The target was a DUF3237 family protein from Burkholderiales.

Target sequence: MIAPNEATSPFVPVLKPAGRIEVKVAPPMMLGELAGTERRLISILGGSVEVAGRVGQILPGGSDLQEVRADGTISLTARYAADFGDAGKLLIENTGLRREKRAGDDSRPEGGTPDGGPYFRGVLHFSAPPGALHWLNDSIFVSSGVREGGTVYLDIHQVC

Starting nanobody (numbered sequentially along the chain): QVQLVESGGGLVQAGGSLRLSCAASGFTTNKYDIYWYRQAPGKEREWVAAIDIDDGSTEYADSVKGRFTISRDNAKNTVYLQMNSLKPEDTAVYYCYVFEYRDYWGQGTQVTVSA

In silico complex, binder last:
């Protein structure tokens, strides 16, 4: 085993603020249970994406497919598009988890409730056209979220 | 631990009214919605109405708009569903539901609307 100090110290990625998303959602459509997992579909109705110093409008037709595990953990896969006008249209995929907060999670959730509400984190991928949004294609992003009413709020960070 | 308890169901003739209650407890935050769902025999649960606990805004399924009203009494931590002009097709078990950390469902209250 190699001596542990500097040669084996883990690389800690730097997270850089990249923007925020507000997603308007419909009430869940219950799809029934499979093997102890409740399945549901949440239509995405609209909203806004602020990224790269620009604001886009979320287009209709997107959805969040969720599975609720027996322990209450929700896995989610959301796919939708946003229109940034002359900067083009952005495709967005967010794969994440939502569950009850546990000891040791996060003492300060960005974009979450002030008291540290549920664990709600995702991995974001973008597909962007050439131009001002193009750099979004070249990084992985993470999200921290909270739901208030029919709106999901996501703070987005670039993994550097 | 979140707990939801429905009450107020019963048998009523078509055209009648009922008021359902959902007593909610165990929340650690005031940032949640309460939903009413209903389930007719042999069907999946379907959404009926929603209220945002924080700002009081409401939404309704098309099948109940103008007939049902959802409301909240903040002092009692209770959400109500006032159901007017009831139809036989409104017959179902009515559940309150919270979408927060995880799914929380009440045990349900039976509403039966006779012709």

All structures and binding effects described here were predicted by computation, and none was measured in an experiment.

## Variant 1: positions 33 and 99

The binder changes Asp33Asn in CDR1 and Phe99Tyr in CDR3 were favored by the calculation. Asn33 lay against target Gly149, as the aspartate had. Tyr99 kept the phenylalanine's packing with target Arg40, Ile42 and Arg147, reached Pro28 and Arg98, and hydrogen-bonded to Gln66, Arg98 and, through the backbone, Arg147. A hydroxyl plausibly suited these polar surroundings, although neither change was tested alone. This variant became the parent sequence.

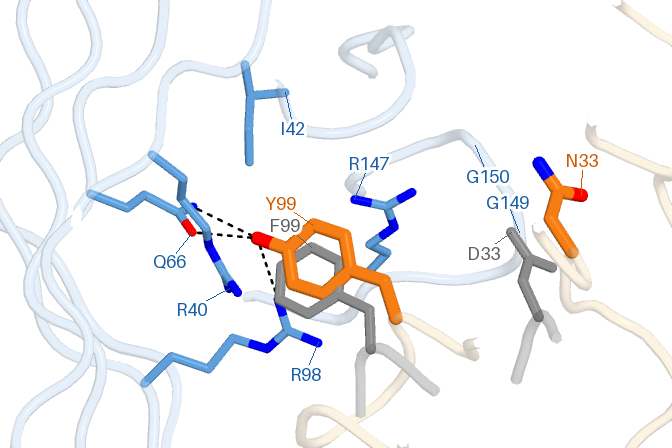
Phe99Tyr and Asp33Asn, with old side chains gray, new ones orange, and target residues, including Gln66, Arg98 and Gly149, blue. These views use one predicted model apiece and draw its polar contacts as dashes; some don't hold up in repeat predictions, and the text doesn't count them.

## Variant 2: positions 35 and 102

With Tyr35Trp in CDR1 and Arg102Lys in CDR3, predicted affinity fell sharply. Lys102 preserved the packing and salt bridge with target Glu100. Trp35 still rested on target Pro27 but lost the tyrosine's hydrogen bond to target Arg147, making it the likelier cause. The parent sequence was retained.

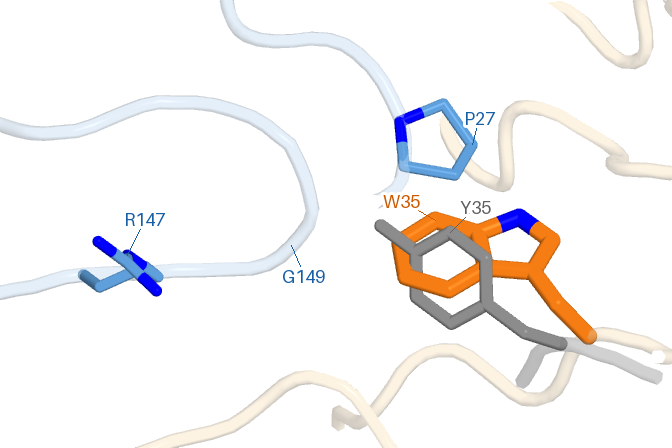
Tyr35Trp beside target Pro27, Arg147 and Gly149.

## Variant 3: positions 35 and 99

Tyr35Glu with Tyr99Ala was strongly disfavored and was discarded. The binder could not be placed reliably, leaving its new contacts unknown. The changes removed two rings that had packed around target Pro27, Pro28 and Arg147, but their separate costs could not be judged.

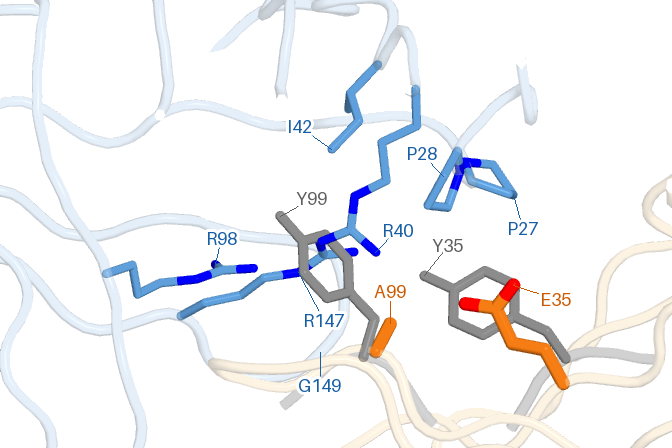
Tyr99Ala and Tyr35Glu with target Pro27, Arg40 and Arg147.

## Variant 4: positions 52 and 99

A binder carrying Asp52Asn and Tyr99Ala was predicted to bind much more weakly. Position 52, in CDR2, made no consistent target contact in either form. Ala99 kept only the backbone hydrogen bond to target Arg147, and binder Lys31 lost its contacts with target Glu148 and Gly149. The alanine was therefore the more probable source of the loss. Neither change was kept.

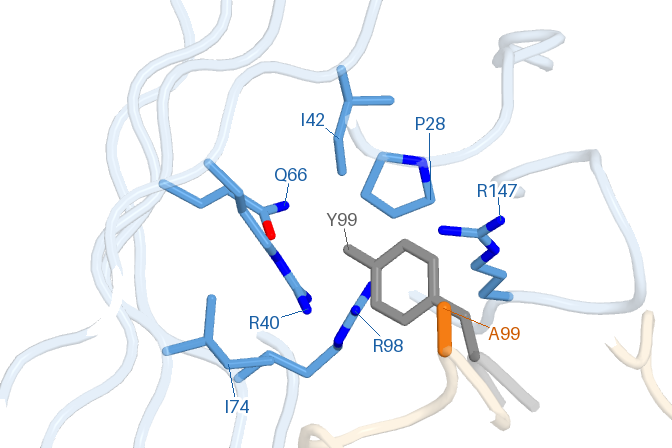
Tyr99Ala among target Arg40, Gln66, Arg98 and Arg147.

## Variant 5: positions 31 and 101

Lys31Arg and Tyr101Ala left predicted affinity essentially unchanged, and the parent sequence stood. In CDR1, Arg31 retained the contacts with target Glu148 and Gly149 and added a salt bridge to the glutamate. In CDR3, Ala101 still packed against target Pro118. Either the ring was dispensable or the two changes offset each other.

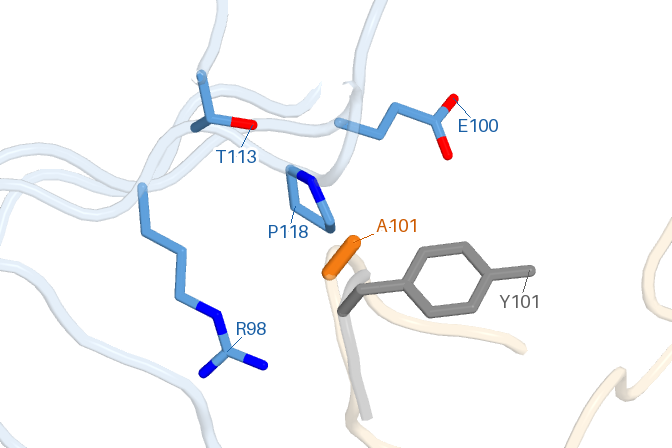
Tyr101Ala near target Glu100 and Pro118.

## Variant 6: positions 33 and 99

After Asn33Asp and Tyr99Asp, the modelled interaction became much weaker, and both were dropped. Asp33 added a hydrogen bond to the target Gly150 backbone, and binder Arg102 reached target Gly72. Asp99 exchanged most of the tyrosine's contacts for salt bridges with target Arg40, Arg98 and Arg147. These pairings did not account for the result; possibly they failed to repay the cost of stripping water from a carboxylate.

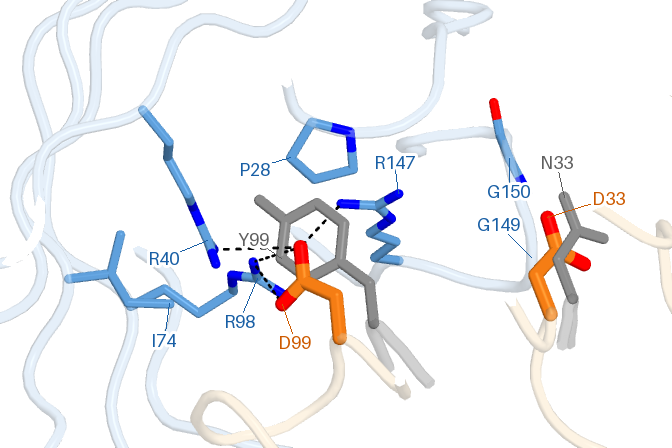
Tyr99Asp and Asn33Asp with target Arg40, Arg98, Arg147 and Gly150.

## Variant 7: positions 32 and 99

Tyr32Arg and Tyr99Asn gave a binder predicted to bind more tightly, and both entered the parent sequence. Arg32, in CDR1, only grazed target Gly149, as the tyrosine had. Asn99 gave up extensive packing and hydrogen bonding for faint contact with target Pro28, Arg40, Arg98 and Arg147. The contacts did not explain the gain, but an aromatic ring at 99 was evidently not essential.

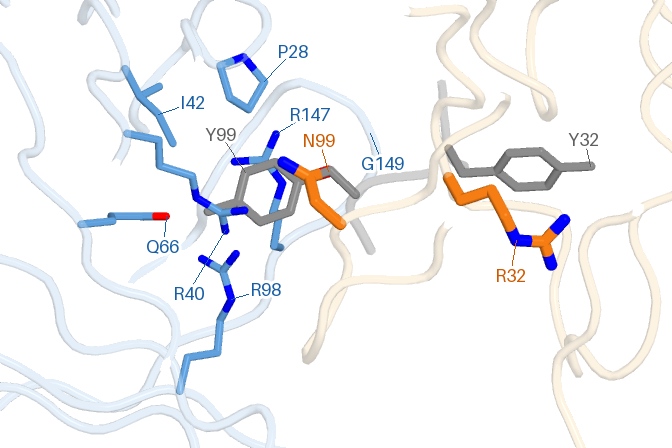
Tyr99Asn and Tyr32Arg with target Arg40, Arg98, Arg147 and Gly149.

## Variant 8: positions 59 and 104

Glu59Leu in CDR2 and Tyr104Lys in CDR3 were heavily disfavored as a pair and were set aside. The original residues had merely brushed target Pro27 and Glu100, respectively, yet the variant had no dependable binding geometry. Such light contacts offered no clear explanation.

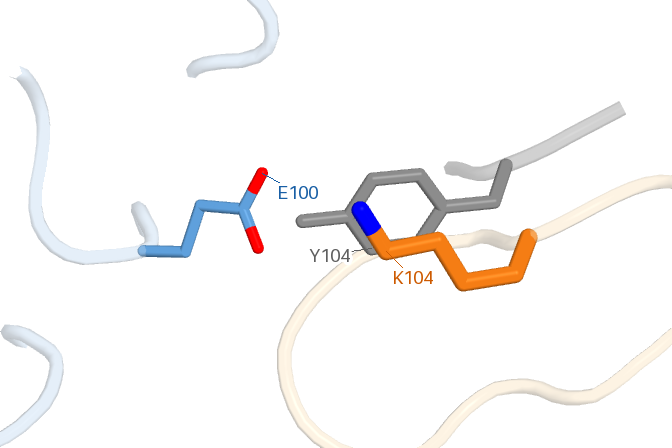
Tyr104Lys beside target Glu100.

## Variant 9: positions 101 and 102

With Tyr101Arg and Arg102Lys, predicted affinity fell. Both new residues still packed against target Glu100, and Arg101 also against target Pro118, but the binder's own Glu100 lost its backbone hydrogen bond to target Arg98. A shift in the loop may have outweighed any benefit of extra positive charge. The parent sequence was unchanged.

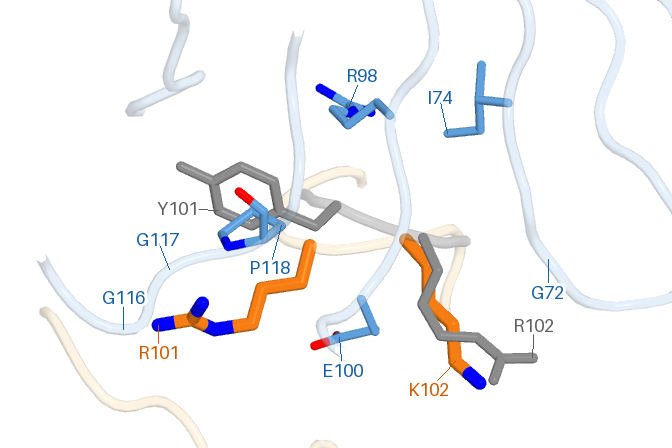
Tyr101Arg and Arg102Lys near target Arg98, Glu100 and Pro118.

## Variant 10: positions 35 and 97

Tyr35Val and Tyr97Lys greatly weakened the modelled interaction and were not retained. No trustworthy complex emerged. In the parent sequence, Tyr35 had hydrogen-bonded to target Arg147, while Tyr97 in CDR3 lay on target Pro28 and Met30 and bonded to Arg40. Valine has no hydroxyl, and lysine would probably have brought a repelling charge near Arg40.

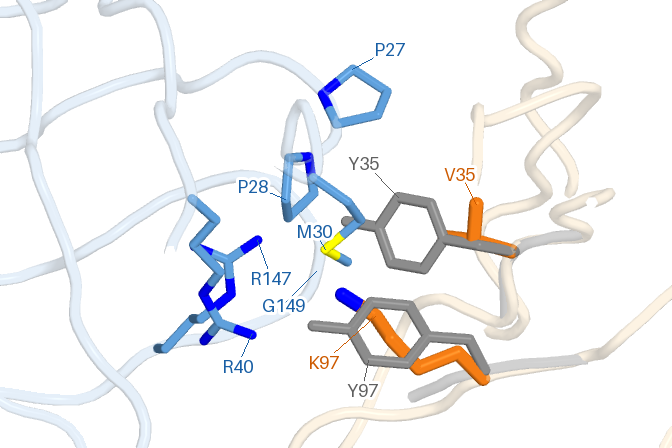
Tyr35Val and Tyr97Lys laid onto the earlier design's pose, with target Pro27, Met30, Arg40 and Arg147.

## Variant 11: positions 35 and 101

The Tyr35Phe and Tyr101Leu variant was predicted to bind far more weakly and was rejected. Both positions kept their packing partners, but Phe35 could not hydrogen-bond to target Arg147. Binder Lys31 also left target Glu148, and binder Glu100 lost its backbone bond to target Arg98. The missing hydroxyl probably mattered, though the leucine may have contributed.

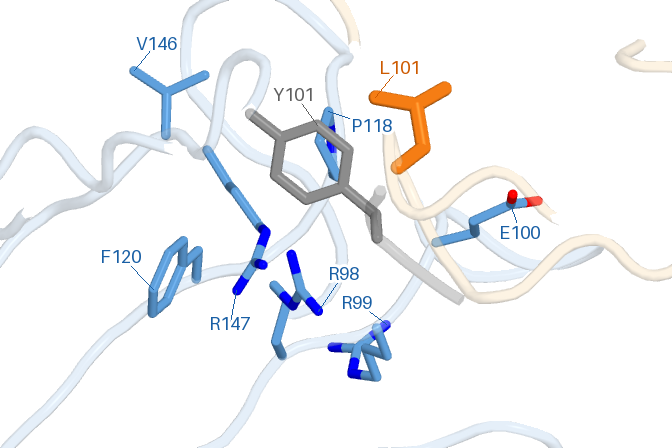
Tyr101Leu with target Arg98, Glu100 and Pro118.

## Variant 12: positions 97 and 103

Tyr97Asn with Asp103Phe caused a steep fall in predicted affinity, so the parent sequence remained. The binder's placement was too uncertain to assign contacts. Both original CDR3 residues had engaged target Arg40, Tyr97 by a hydrogen bond and Asp103 by a salt bridge, and replacing them together presumably removed an anchor.

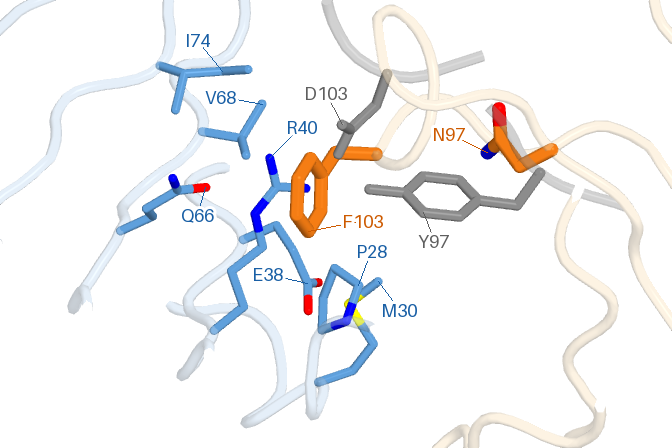
Asp103Phe and Tyr97Asn superimposed on the earlier design's pose, with target Met30 and Arg40.

## Variant 13: positions 59 and 103

Glu59Gln and Asp103Thr were strongly disfavored by the calculation and went no further. Gln59 remained at the fringe of target Pro27. Thr103 lost the salt bridge to target Arg40 and only skimmed that residue, Glu38, Val68 and Ile74, which pointed to the lost charge pair as the main cost.

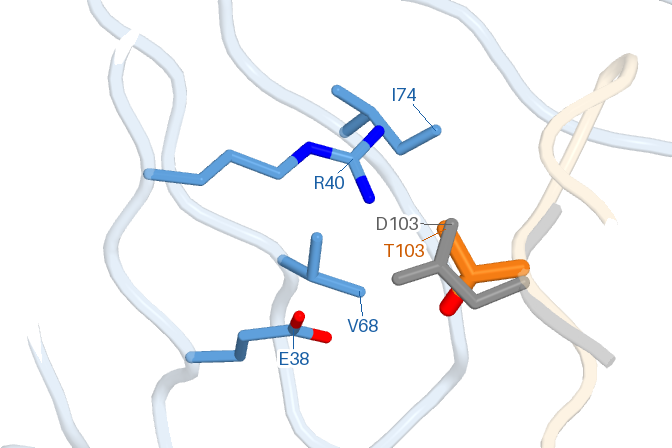
Asp103Thr among target Glu38, Arg40, Val68 and Ile74.

## Variant 14: positions 102 and 103

Arg102Asp and Asp103Asn made the modelled interaction far weaker. Asp102 still lay against target Glu100, now setting two negative charges together. Asn103 packed against target Val68 but held target Arg40 with a hydrogen bond in place of the salt bridge. Both changes appeared to erode charge complementarity, and neither was kept.

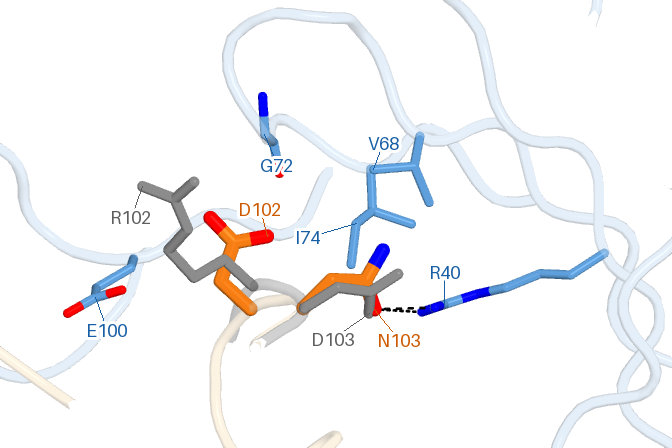
Arg102Asp and Asp103Asn with target Arg40, Val68 and Glu100.

## Variant 15: positions 99 and 101

With Asn99Pro and Tyr101Trp, predicted affinity dropped steeply, and the parent sequence stood. Pro99 packed against target Arg147, while Trp101 kept the tyrosine's partners and gained a backbone hydrogen bond to target Arg98. However, binder Glu100 lost its bond to that arginine, and binder Tyr97 left target Met30. Proline's restricted backbone or tryptophan's bulk may have distorted CDR3.

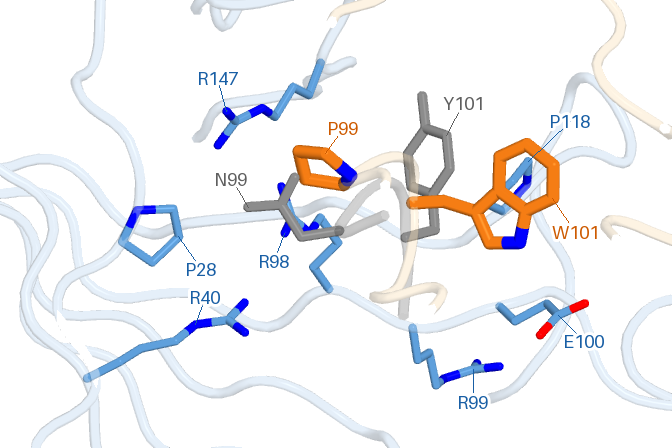
Tyr101Trp and Asn99Pro near target Arg98, Pro118 and Arg147.

## Variant 16: positions 33 and 101

Asn33Arg and Tyr101Ile raised predicted affinity and were carried into the parent sequence. Arg33 stayed against target Gly149. Ile101 retained packing with target Glu100 and Pro118, added Gly117, and made a backbone hydrogen bond to Arg98. Target Arg147 also gained a hydrogen bond from binder Asn99 and packing from binder Glu100. The compact, branched isoleucine may have seated the loop more closely, although its effect could not be separated from that of Arg33.

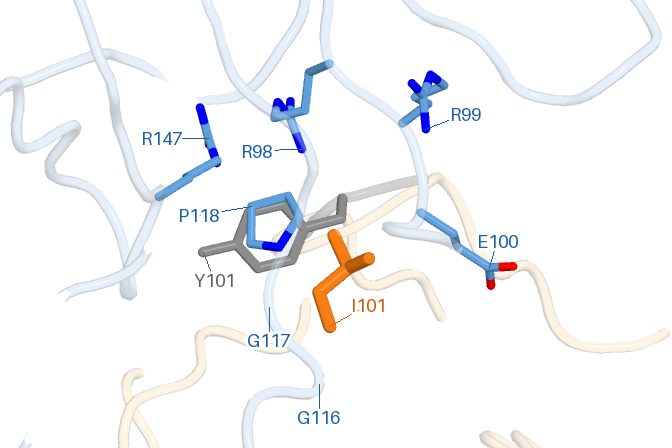
Tyr101Ile with target Arg98, Glu100, Gly117 and Pro118.

## Variant 17: positions 35 and 99

The combination of Tyr35Phe and Asn99Thr was predicted to bind more weakly and was not adopted. Phe35 still covered target Pro27 and Pro28, but both positions lost their hydrogen bonds to target Arg147, with Thr99 bonding to target Arg40 instead. Binder Glu100 also ceased packing against Arg147, suggesting that a looser hold on this arginine was responsible.

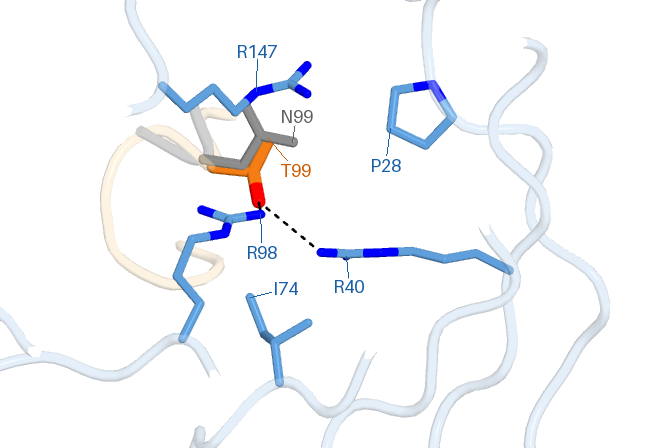
Asn99Thr among target Arg40, Arg98 and Arg147.

## The resulting design

Variant 16 was the best design overall. It differed from the starting nanobody by Tyr32Arg, Asp33Arg, Phe99Asn and Tyr101Ile, and was predicted to bind far more tightly, with a confidently modelled interface.

Final sequence: QVQLVESGGGLVQAGGSLRLSCAASGFTTNKRRIYWYRQAPGKEREWVAAIDIDDGSTEYADSVKGRFTISRDNAKNTVYLQMNSLKPEDTAVYYCYVNEIRDYWGQGTQVTVSA

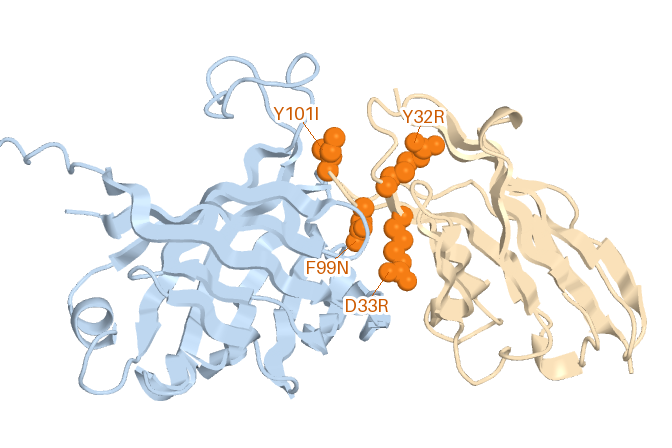
The whole final complex, with the target pale blue, the binder pale orange and side chains that differ from the start as orange spheres.

The predictions favored a binder that combined aromatic packing on target Pro27, Pro28 and Met30 with polar bonds to the target's arginines. Binder Tyr35 and Tyr97 did both, bonding to target Arg147 and Arg40, respectively. Framework residues Tyr37, Trp47 and Trp105 shared that surface but were never varied. The preferred charges were an aspartate at binder position 103, opposite target Arg40, and an arginine at 102, beside target Glu100.

At binder positions 99 and 101, the best combination was a neutral, hydrogen-bonding asparagine and a branched, hydrophobic isoleucine, with the loop backbone bonded to target Arg98. Binder Lys31 and Arg33 lay along target Glu148 and Gly149.

Because changes came in pairs, these preferences remain inferences. The calculation disfavored every variant that replaced binder Tyr35, Tyr97 or Asp103, reversed the charge at 102, or put alanine, aspartate, proline or threonine at 99, as well as the joint replacement of Glu59 and Tyr104. Additional salt bridges were no guarantee of higher predicted affinity.